Reshaping a Nanobody Interface on an HNH Endonuclease

The target is an HNH endonuclease, or possibly one domain of it, from a family of enzymes that cut DNA. The binder is a nanobody, a single antibody domain that meets its target mainly through three loops, CDR1, CDR2 and CDR3. Both chains are numbered sequentially from their first residue, so the nanobody numbers do not follow an antibody scheme.

Target sequence: MVDKRKLNEKKFKNWEEFEWGRRYWYEVEGKLGWKARYVKEVDINENTLRFYQEIYDNDGRQIEVHHKYPIDEGHIRLKDKT

Starting nanobody sequence: DVQLVESGGGLVQAGGSLRLSCAASGFTFSDANMYWGRQAPGKGREWVSGINANGDNTAYASSVKGRFTISRDNAKNTLYLQMNNLKPEDTALYYCVKFNPSRYTARVPVWDLFYWGQGTQVTVSS

Co-folded model of the target and the binder:
């Protein structure tokens, strides 16, 4: 338990608590001003609930999500008004 | 209508084996990744295993790796979980699970992103 929590804190650097778990994240800037946010959610025992990547465009709008855990479900385009 | 119907649960002695089955309908089974989840009494849901659509990529929770084997038969629209060397801590309601990508339009609890069956009870006595 403690070792997994310390590893997640070190790897992600950002986290918040919620009712029955914790959400970790870090962000990476891409080319052309796009941003990726990597998010890991765990339960109170630090078991992974989901791991996903959010993609944001230059306007800060979330345009894509990539669900990665337990099995990679591929990229889901979050269609805007176009 | 996505329907997931689990079977094969029961009472078994520690060290024993069970094989769970899930009959799937209402979607193209061979295009979908599939999962097993479980919920022990008084505890939250947890992942057990997952398998991709064509069956060549599998994932296991560390607590079951080496003991459980996920498989699928796409011709029969059936998902399987072979459980060996069962332990009392494996006692839980076991669920067949499928991702629902249409739910990912808002920040929802993780379990609401998936379709879940009714579950099949596995009880492991010491």
């Amino acid at each position: 338990m403690v070792d997994k929590r310390k590893l997640n804190e070190k790897k992600f650097k950002n986290w918040e608590e919620f009712e029955w778990g914790r959400r970790y994240w870090y962000e990476v800037e891409g080319k052309l001003g796009w941003k990726a946010r990597y998010v890991k959610e765990v339960d109170i025992n630090e078991n992974t609930l989901r791991f996903y990547q959010e993609i944001y465009d230059n306007d800060g709008r979330q345009i894509e999500v990539h669900h990665k855990y337990p099995i990679d479900e591929g990229h889901i385009r979050l269609k805007d008004k176009t | 209508d996505v329907q997931l119907v689990e079977s094969g649960g029961g009472l078994v002695q520690a060290g024993g084996s069970l094989r769970l089955s899930c009959a799937a309908s209402g979607f193209t089974f061979s295009d979908a990744n599939m999962y097993w989840g479980r919920q022990a009494p008084g505890k939250g849901r947890e992942w057990v295993s997952g398998i991709n659509a064509n069956g060549d990529n599998t994932a296991y929770a560390s607590s079951v790796k080496g003991r459980f084997t996920i498989s699928r038969d796409n011709a029969k629209n059936t998902l399987y979980l072979q459980m060996n060397n069962l332990k009392p801590e494996d006692t839980a309601l076991y669920y067949c699970v499928k991702f629902n990508p249409s739910r990912y339009t808002a920040r929802v609890p993780v379990w609401d992103l998936f379709y879940w069956g009714q579950g099949t009870q596995v009880t492991v006595s010491s």

Every structure and every outcome below is computed, not measured; where the text speaks of binding, it reports a prediction that no experiment has checked.

The site on the target combines strands and loops. Its strand residues include Leu49, Arg50, Tyr52, Val65, His67, Glu73, Ile76 and Arg77, and its loops contribute Gln62, Tyr69, Pro70, Ile71, Asp72, Leu78 and Lys79. Greasy patches therefore lie beside charged and polar groups.

In the starting model, CDR1 covers the Pro70 to Glu73 stretch. The binder's Asn33 touches Ile71 and Glu73 and hydrogen-bonds to Glu73 and to the backbone of Asp72. Its Tyr35 lies on Pro70 and Ile71, with hydrogen bonds to Glu73 and to the backbone of Ile71. Framework Trp47 contacts Leu49, Tyr69 and Pro70. CDR3 supplies the rest: Phe99 against His67, Glu73 and Ile76; Val108, Val110, Trp111 and Leu113 around Leu49 and Arg50; Tyr104 on Val65; and Phe114 on His67. The binder's Arg107 sits near the target's Arg23, a pairing of like charges.

Each trial is compared with the parent sequence, the best design so far, and only an edit set predicted to improve on it is carried forward.

Trial 1. The edits are T58I+A59P in CDR2 and F114Y in CDR3. Predicted binding is stronger, and all three are carried forward. Thr58 had only slight contact with Ile71, and Ile58 has no lasting one. Ala59 grazed Pro70 and Ile71, whereas Pro59 rests firmly on Ile71, as neighboring Asn52 now does too. At position 114, contact between Phe and His67 gives way to a hydrogen bond from Tyr. The added hydroxyl probably suits the polar histidine, but the trial cannot divide the gain among the edits.

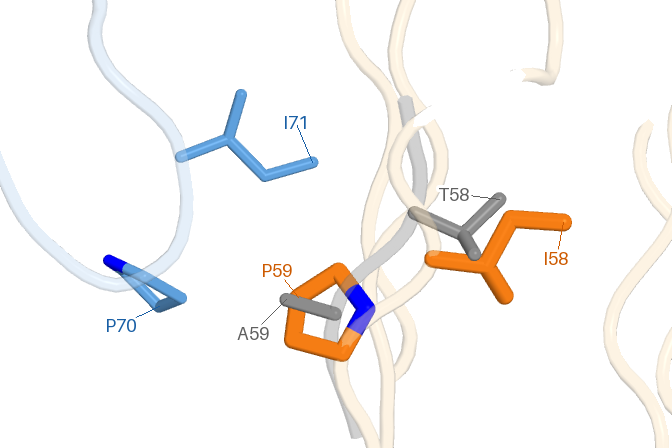
T58I+A59P near the target's Pro70 and Ile71, with the old side chains gray, the new ones orange and the target's residues blue. Dashes in these pictures mark polar contacts in a single prediction; some don't hold up in repeat predictions, and the text doesn't count them.

Trial 2. Y104L changes one CDR3 residue. Predicted binding is about the same, so Tyr104 stays in the parent sequence. The tyrosine touches Val65, His67 and Ile76 on the target; the leucine keeps only Ile76. Losing two contacts at no predicted cost suggests that the broad aromatic ring contributes little here.

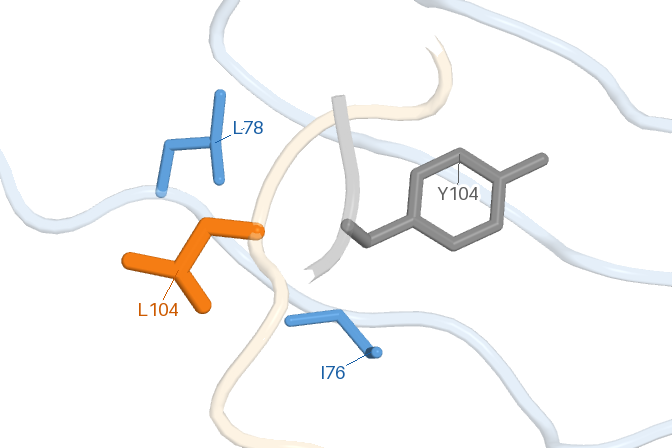
Y104L near the target's Ile76 and Leu78, with the old binder laid onto the new pose.

Trial 3. F99L replaces an aromatic CDR3 side chain with a smaller aliphatic one. Predicted binding is weaker, and the edit is dropped. Phe99 spans His67, Glu73 and Ile76, while Leu99 reaches only Glu73. The likely reason is size: leucine is too small to cover the histidine and the isoleucine together.

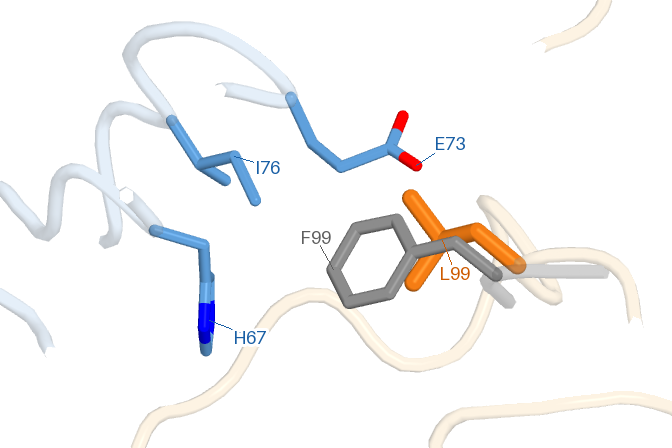
F99L near the target's His67, Glu73 and Ile76.

Trial 4. Y104F returns to position 104 and removes only the tyrosine's hydroxyl. There is no clear change in predicted binding, and the parent sequence stands. Phe104 touches Ile76 and Leu78 in place of Val65, His67 and Ile76. The hydroxyl made no listed hydrogen bond to the target, which fits the small effect of removing it.

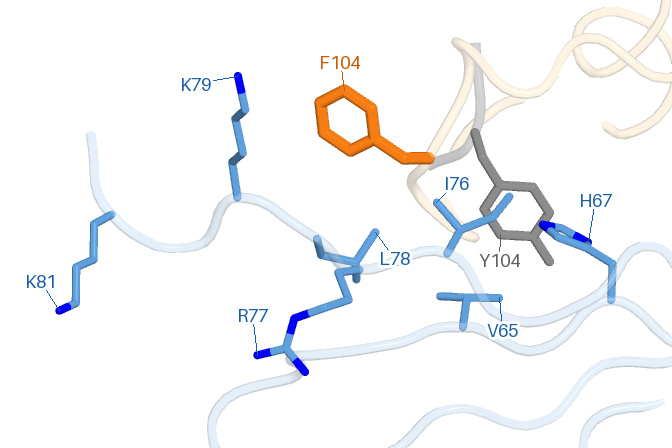
Y104F near target residues including Val65, His67, Ile76 and Leu78.

Trial 5. Y104R puts a long, positively charged side chain at the same CDR3 position. Predicted binding is stronger, and Arg104 joins the parent sequence. Its only listed contact is with Ile76, fewer than tyrosine made, although the binder's Leu113 now also reaches His67. The contacts do not account for the gain. Nor does simple charge attraction, since the target's nearby Arg77 and Lys79 are positive as well.

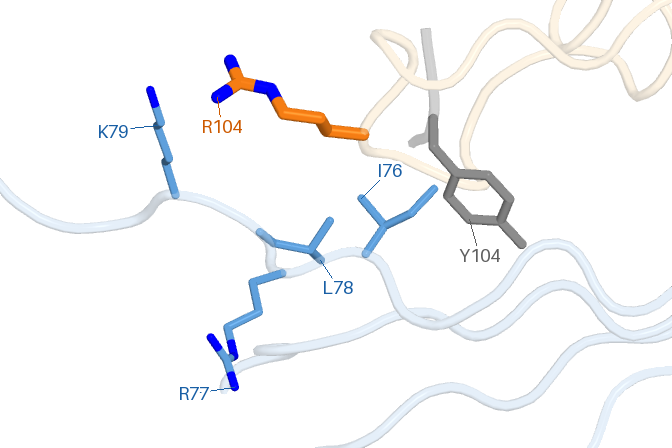
Y104R near the target's Ile76, Arg77, Leu78 and Lys79, with the old binder laid onto the new pose.

Trial 6. I51R+N52E in CDR2 is combined with R104Q in CDR3. The result is weaker predicted binding, and none of the three is kept. Arg51, like Ile51 before it, only grazes Ile71, and Glu52 still rests on that residue as Asn52 did. Gln104 touches Ile76 and Lys79, and the binder's Arg107 gains a hydrogen bond to Gln62. Against this, Asn33 loses its hydrogen bond to the backbone of Asp72. Charged groups beside greasy Ile71 may be part of the problem, but the edits cannot be separated.

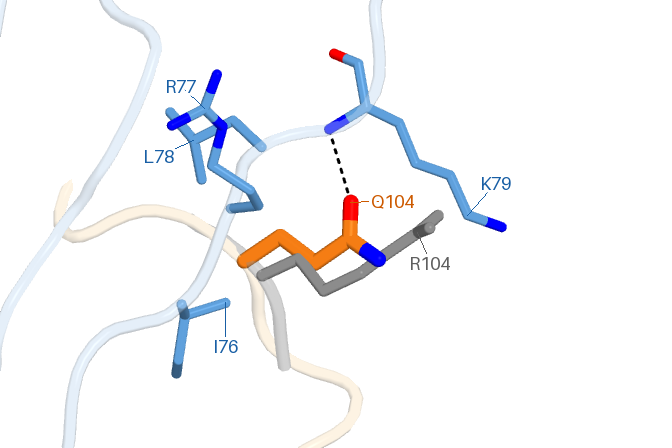
R104Q near the target's Ile76, Arg77, Leu78 and Lys79.

Trial 7. V108Y exchanges a compact CDR3 residue for a large aromatic one. Predicted binding is far weaker, and Val108 is retained. The valine's backbone hydrogen-bonds to Arg50; Tyr108 has no lasting contact with the target, and the whole pose shifts. Asn33 loses its bond to the backbone of Asp72, and Val110 and Trp111 both leave Leu49. New contacts from Pro101 to Ile76 and Leu113 to Val65, and a hydrogen bond from Tyr114 to His67, do not make up for this. Tyrosine is probably too bulky for the place valine occupies.

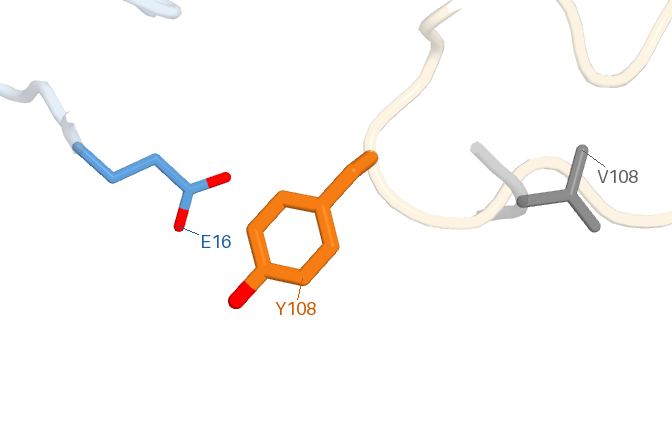
V108Y near the target's Glu16, with the old binder laid onto the new pose.

Trial 8. N33A+Y35F in CDR1 is joined by N52L in CDR2. Predicted binding is far weaker, and the parent sequence is unchanged. Asn33 and Tyr35 together supply the hydrogen bonds to Ile71, Asp72 and Glu73, while Asn52 rests on Ile71. The variant has no reliably predicted placement, so its new contacts cannot be read. All three edits remove polar groups, a plausible cause at a site edged with backbone and acidic partners, but no single edit can be blamed.

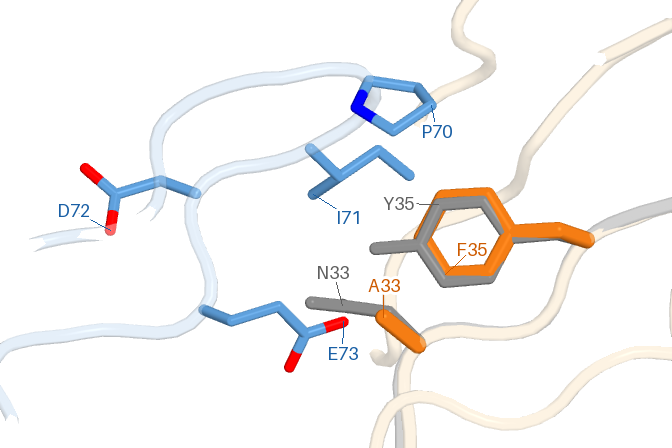
N33A+Y35F near the target's Pro70, Ile71, Asp72 and Glu73, with the variant laid onto the earlier design's pose.

Trial 9. P59D in CDR2 is combined with F99V+A106Q in CDR3. Predicted binding is far weaker, and all three are set aside. In the parent sequence, Pro59 covers Pro70 and Ile71, Phe99 covers His67, Glu73 and Ile76, and Ala106 touches Tyr52 while its backbone hydrogen-bonds to Arg50. The variant's position on the target is too uncertain to show what replaces these contacts. Valine is even smaller than the leucine of trial 3, so lost coverage at position 99 may contribute, though the other edits may matter as much.

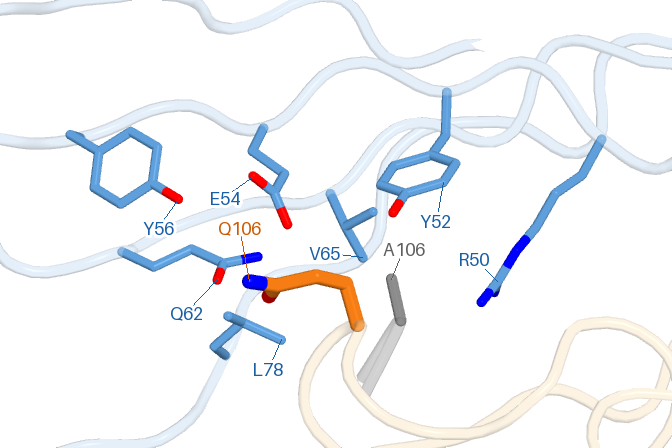
A106Q near target residues including Arg50, Tyr52, Gln62 and Val65, with the variant laid onto the earlier design's pose.

Trial 10. Y35S tests a single CDR1 position. Predicted binding is far weaker, and Tyr35 remains. Tyrosine lies across Pro70 and Ile71 and hydrogen-bonds to Glu73 and to the backbone of Ile71. With serine, the prediction no longer settles on a dependable complex. Serine keeps a hydroxyl but is much smaller, so it probably cannot cover the same surface. Here the loss belongs to one edit alone.

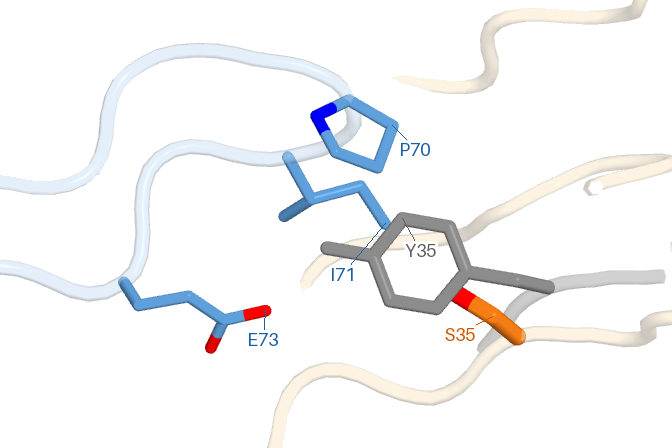
Y35S near the target's Pro70, Ile71 and Glu73.

Trial 11. P109D places an acidic residue in CDR3. Predicted binding is far weaker, and Pro109 stays. Both the proline and the aspartate come only marginally close to Arg50, but the pose moves. Asn33 loses its bond to the backbone of Asp72, Trp47 its contact with Leu49, and Val108 its backbone hydrogen bond to Arg50. Pro101 gains Ile76, Val110 gains Tyr52 and Trp111 gains Arg50. An acid near an arginine should be attractive, so charge does not explain the result; the shifted pose is the better clue.

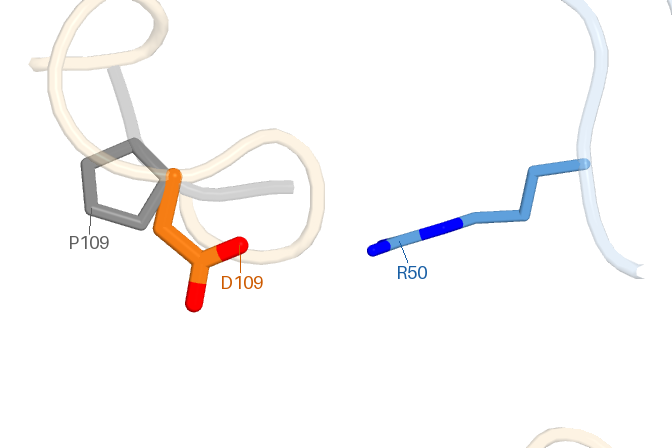
P109D near the target's Arg50, with the old binder laid onto the new pose.

Trial 12. L113Q replaces a greasy CDR3 side chain with a polar one of similar size. Predicted binding is stronger, and Gln113 is carried forward. Leu113 touched Arg50 and His67, while Gln113 keeps only His67. Elsewhere, the binder's Thr105 reaches Leu78 and Arg107 hydrogen-bonds to Gln62. A polar side chain probably sits more comfortably than leucine beside these polar, partly charged neighbors.

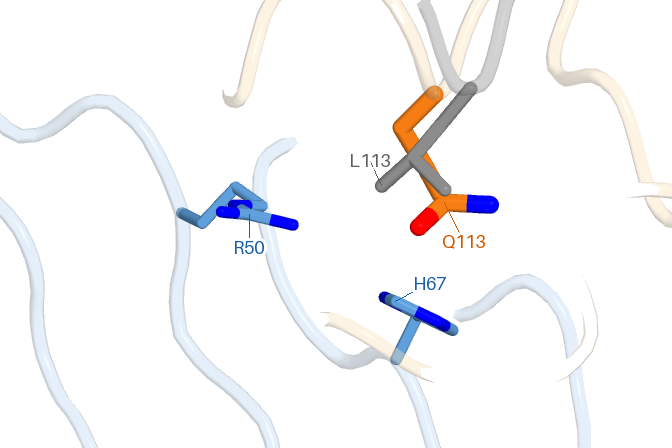
L113Q near the target's Arg50 and His67.

Trial 13. G50E adds a long acidic side chain in CDR2, where glycine has none. Predicted binding is far weaker, and Gly50 is kept. The glycine only skims Ile71, so little direct contact was at stake, yet the variant has no trustworthy predicted pose. Glutamate's size and charge are probably unwelcome in this tight spot near Ile71.

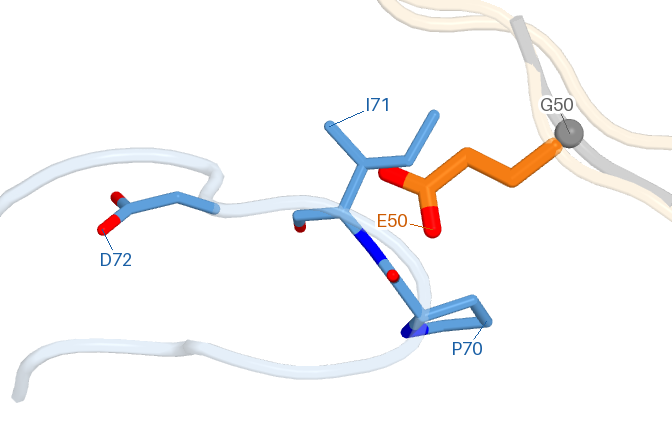
G50E near the target's Pro70, Ile71 and Asp72, with the variant laid onto the earlier design's pose.

Trial 14. V110I makes a CDR3 side chain slightly larger. Predicted binding is weaker, and Val110 remains. Both residues lie against Leu49 and Arg50, and Trp47 even gains contact with Tyr69. The contact list therefore does not show the cause; the extra bulk may simply fit less well.

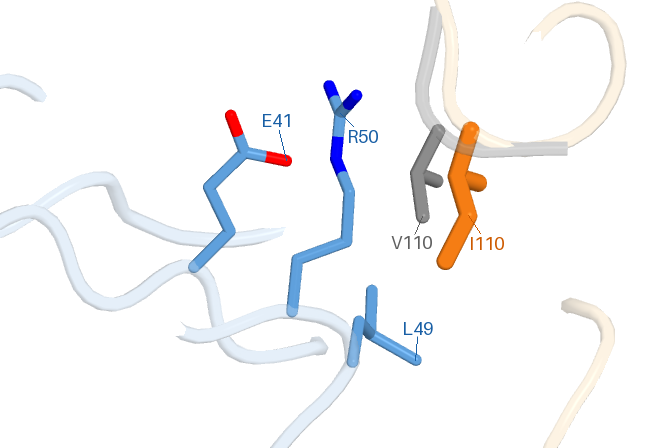
V110I near the target's Glu41, Leu49 and Arg50.

Trial 15. P59I in CDR2 accompanies R107S+V110Y in CDR3. Predicted binding is far weaker, and the parent sequence is retained. Ile59 touches Pro70 as well as Ile71, so contact at that position is not lost. Ser107, however, makes no durable contact where Arg107 hydrogen-bonded to Gln62, and Tyr110 exchanges Leu49 for His67 while keeping Arg50. Asn52 also leaves Ile71, and Trp111 leaves Leu49. The larger side chain at position 110 may disturb the packing, in keeping with trial 14, but its share is unknown.

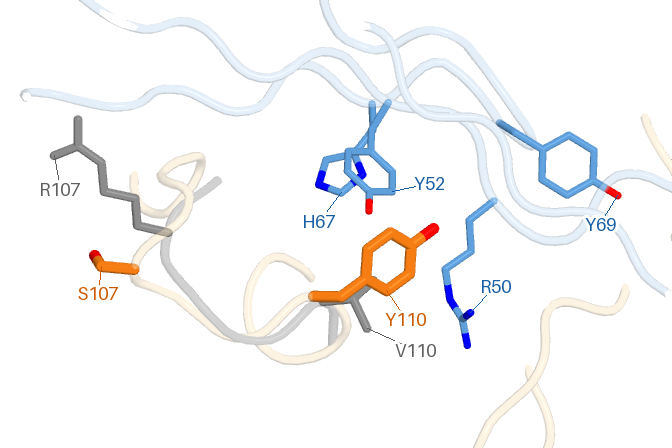
R107S+V110Y near the target's Arg50, Tyr52, His67 and Tyr69, with the old binder laid onto the new pose.

Trial 16. Y35P in CDR1 is tried with A106R+P109A in CDR3. Predicted binding is far weaker, and none of these edits is adopted. Pro35 keeps Ile71 but loses Pro70 and both hydrogen bonds. Arg106 lacks the backbone bond to Arg50 and the contact with Tyr52 that Ala106 had, while Ala109 approaches Arg50 only slightly, as proline did. Asn52 and Pro59 leave Ile71, and Arg104 loses its hydrogen bond to the backbone of Arg77. Trp47 gains Tyr69 and Thr105 gains His67. Losing Tyr35 could account for much of this, given trial 10, but the other edits may add to it.

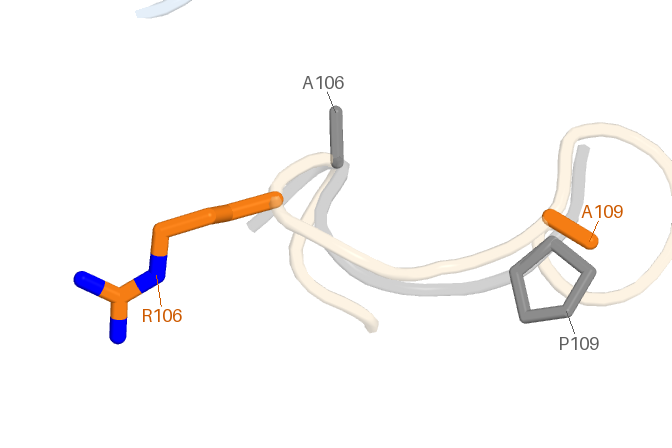
A106R+P109A with the old binder laid onto the new pose, where no target residue is close enough to be drawn.

Trial 17. R104D reverses the charge at a CDR3 position already changed once. Predicted binding is weaker, and Arg104 stays. The arginine hydrogen-bonds to the backbone of Arg77 and touches Leu78; Asp104 keeps only Leu78. Thr105 also loses Leu78, and Arg107 its bond to Gln62. Aspartate is probably too short to replace arginine's hydrogen bond, and its negative charge near Arg77 and Lys79 brings no predicted benefit.

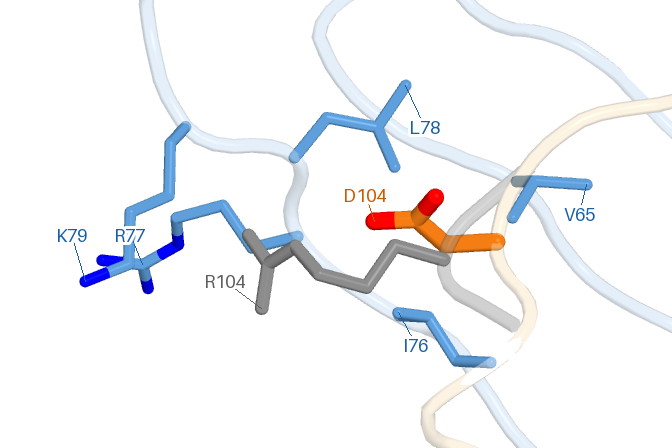
R104D near the target's Val65, Ile76, Arg77, Leu78 and Lys79.

Trial 18. Y35L in CDR1 is combined with F99Y+R107K in CDR3. Predicted binding is far weaker, and the parent sequence holds. Leu35 still covers Pro70 and Ile71 but makes neither of tyrosine's hydrogen bonds. Tyr99 only skims His67, Ile71 and Glu73, and Lys107 does not replace arginine's bond to Gln62. The pose shifts: Asn33 loses its contact with Glu73 and its bond to the backbone of Asp72, and Asn52 leaves Ile71. Gains by Trp47 at Tyr69, Asn57 at the backbone of Asp72 and Pro101 at His67 do not compensate. Greasy contact without hydrogen bonding may be insufficient at position 35, though three edits changed together.

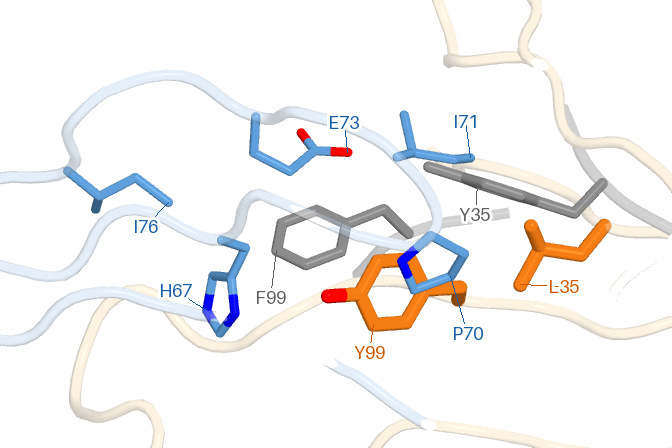
Y35L+F99Y near the target's His67, Pro70, Ile71, Glu73 and Ile76.

The best design overall carries T58I, A59P, Y104R, L113Q and F114Y, and its predicted binding is far stronger than that of the starting nanobody. Its interface is predicted with confidence.

Final nanobody sequence: DVQLVESGGGLVQAGGSLRLSCAASGFTFSDANMYWGRQAPGKGREWVSGINANGDNIPYASSVKGRFTISRDNAKNTLYLQMNNLKPEDTALYYCVKFNPSRRTARVPVWDQYYWGQGTQVTVSS

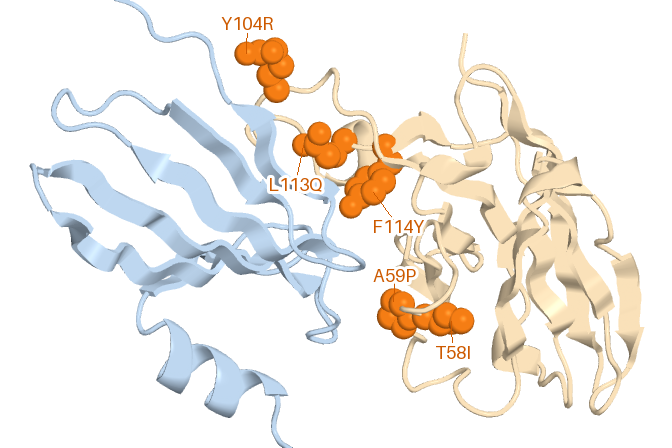
The whole final complex, with the target pale blue, the binder pale orange and the side chains that differ from the start shown as orange spheres.

What this target wants from a binder, as far as the predictions go, begins with CDR1. At position 35 they favor a tyrosine, which both covers Pro70 and Ile71 and hydrogen-bonds beside them. Serine alone is predicted to be far worse, and sets containing phenylalanine, proline or leucine also fail, though with other edits present. Asn33 appears to be a valuable polar partner for Asp72 and Glu73, but it was changed only once, in company. In CDR2, the predictions favor keeping Gly50 free of a large charged side chain, and Pro59 is a reasonable companion to Ile71, its own effect never isolated.

In CDR3, position 99 calls for a phenylalanine broad enough to span His67, Glu73 and Ile76. Around Leu49 and Arg50, the predictions favor compact Val108 and Val110 and an unchanged Pro109; bulk at 108 or 110, or an acid at 109, is best avoided. At position 104, arginine outperforms tyrosine, while leucine and phenylalanine merely match tyrosine and aspartate falls below arginine. Polar Gln113 suits the neighborhood of His67 better than leucine. Arg107 can hydrogen-bond to Gln62, but its worth is uncertain because it was replaced only alongside other residues. Tyr114 arrived in a successful set, yet its bond to His67 is absent from the final interface, so its value remains open.

The broader lesson is to match each part of the surface: an aromatic side chain with hydrogen-bonding ability over Pro70 and Ile71, a wide aromatic one over His67 and Ile76, small greasy ones by Leu49, and polar or positive ones toward the Arg77 edge. Counting contacts is not enough, since some edits keep or add them and are still predicted to bind less well.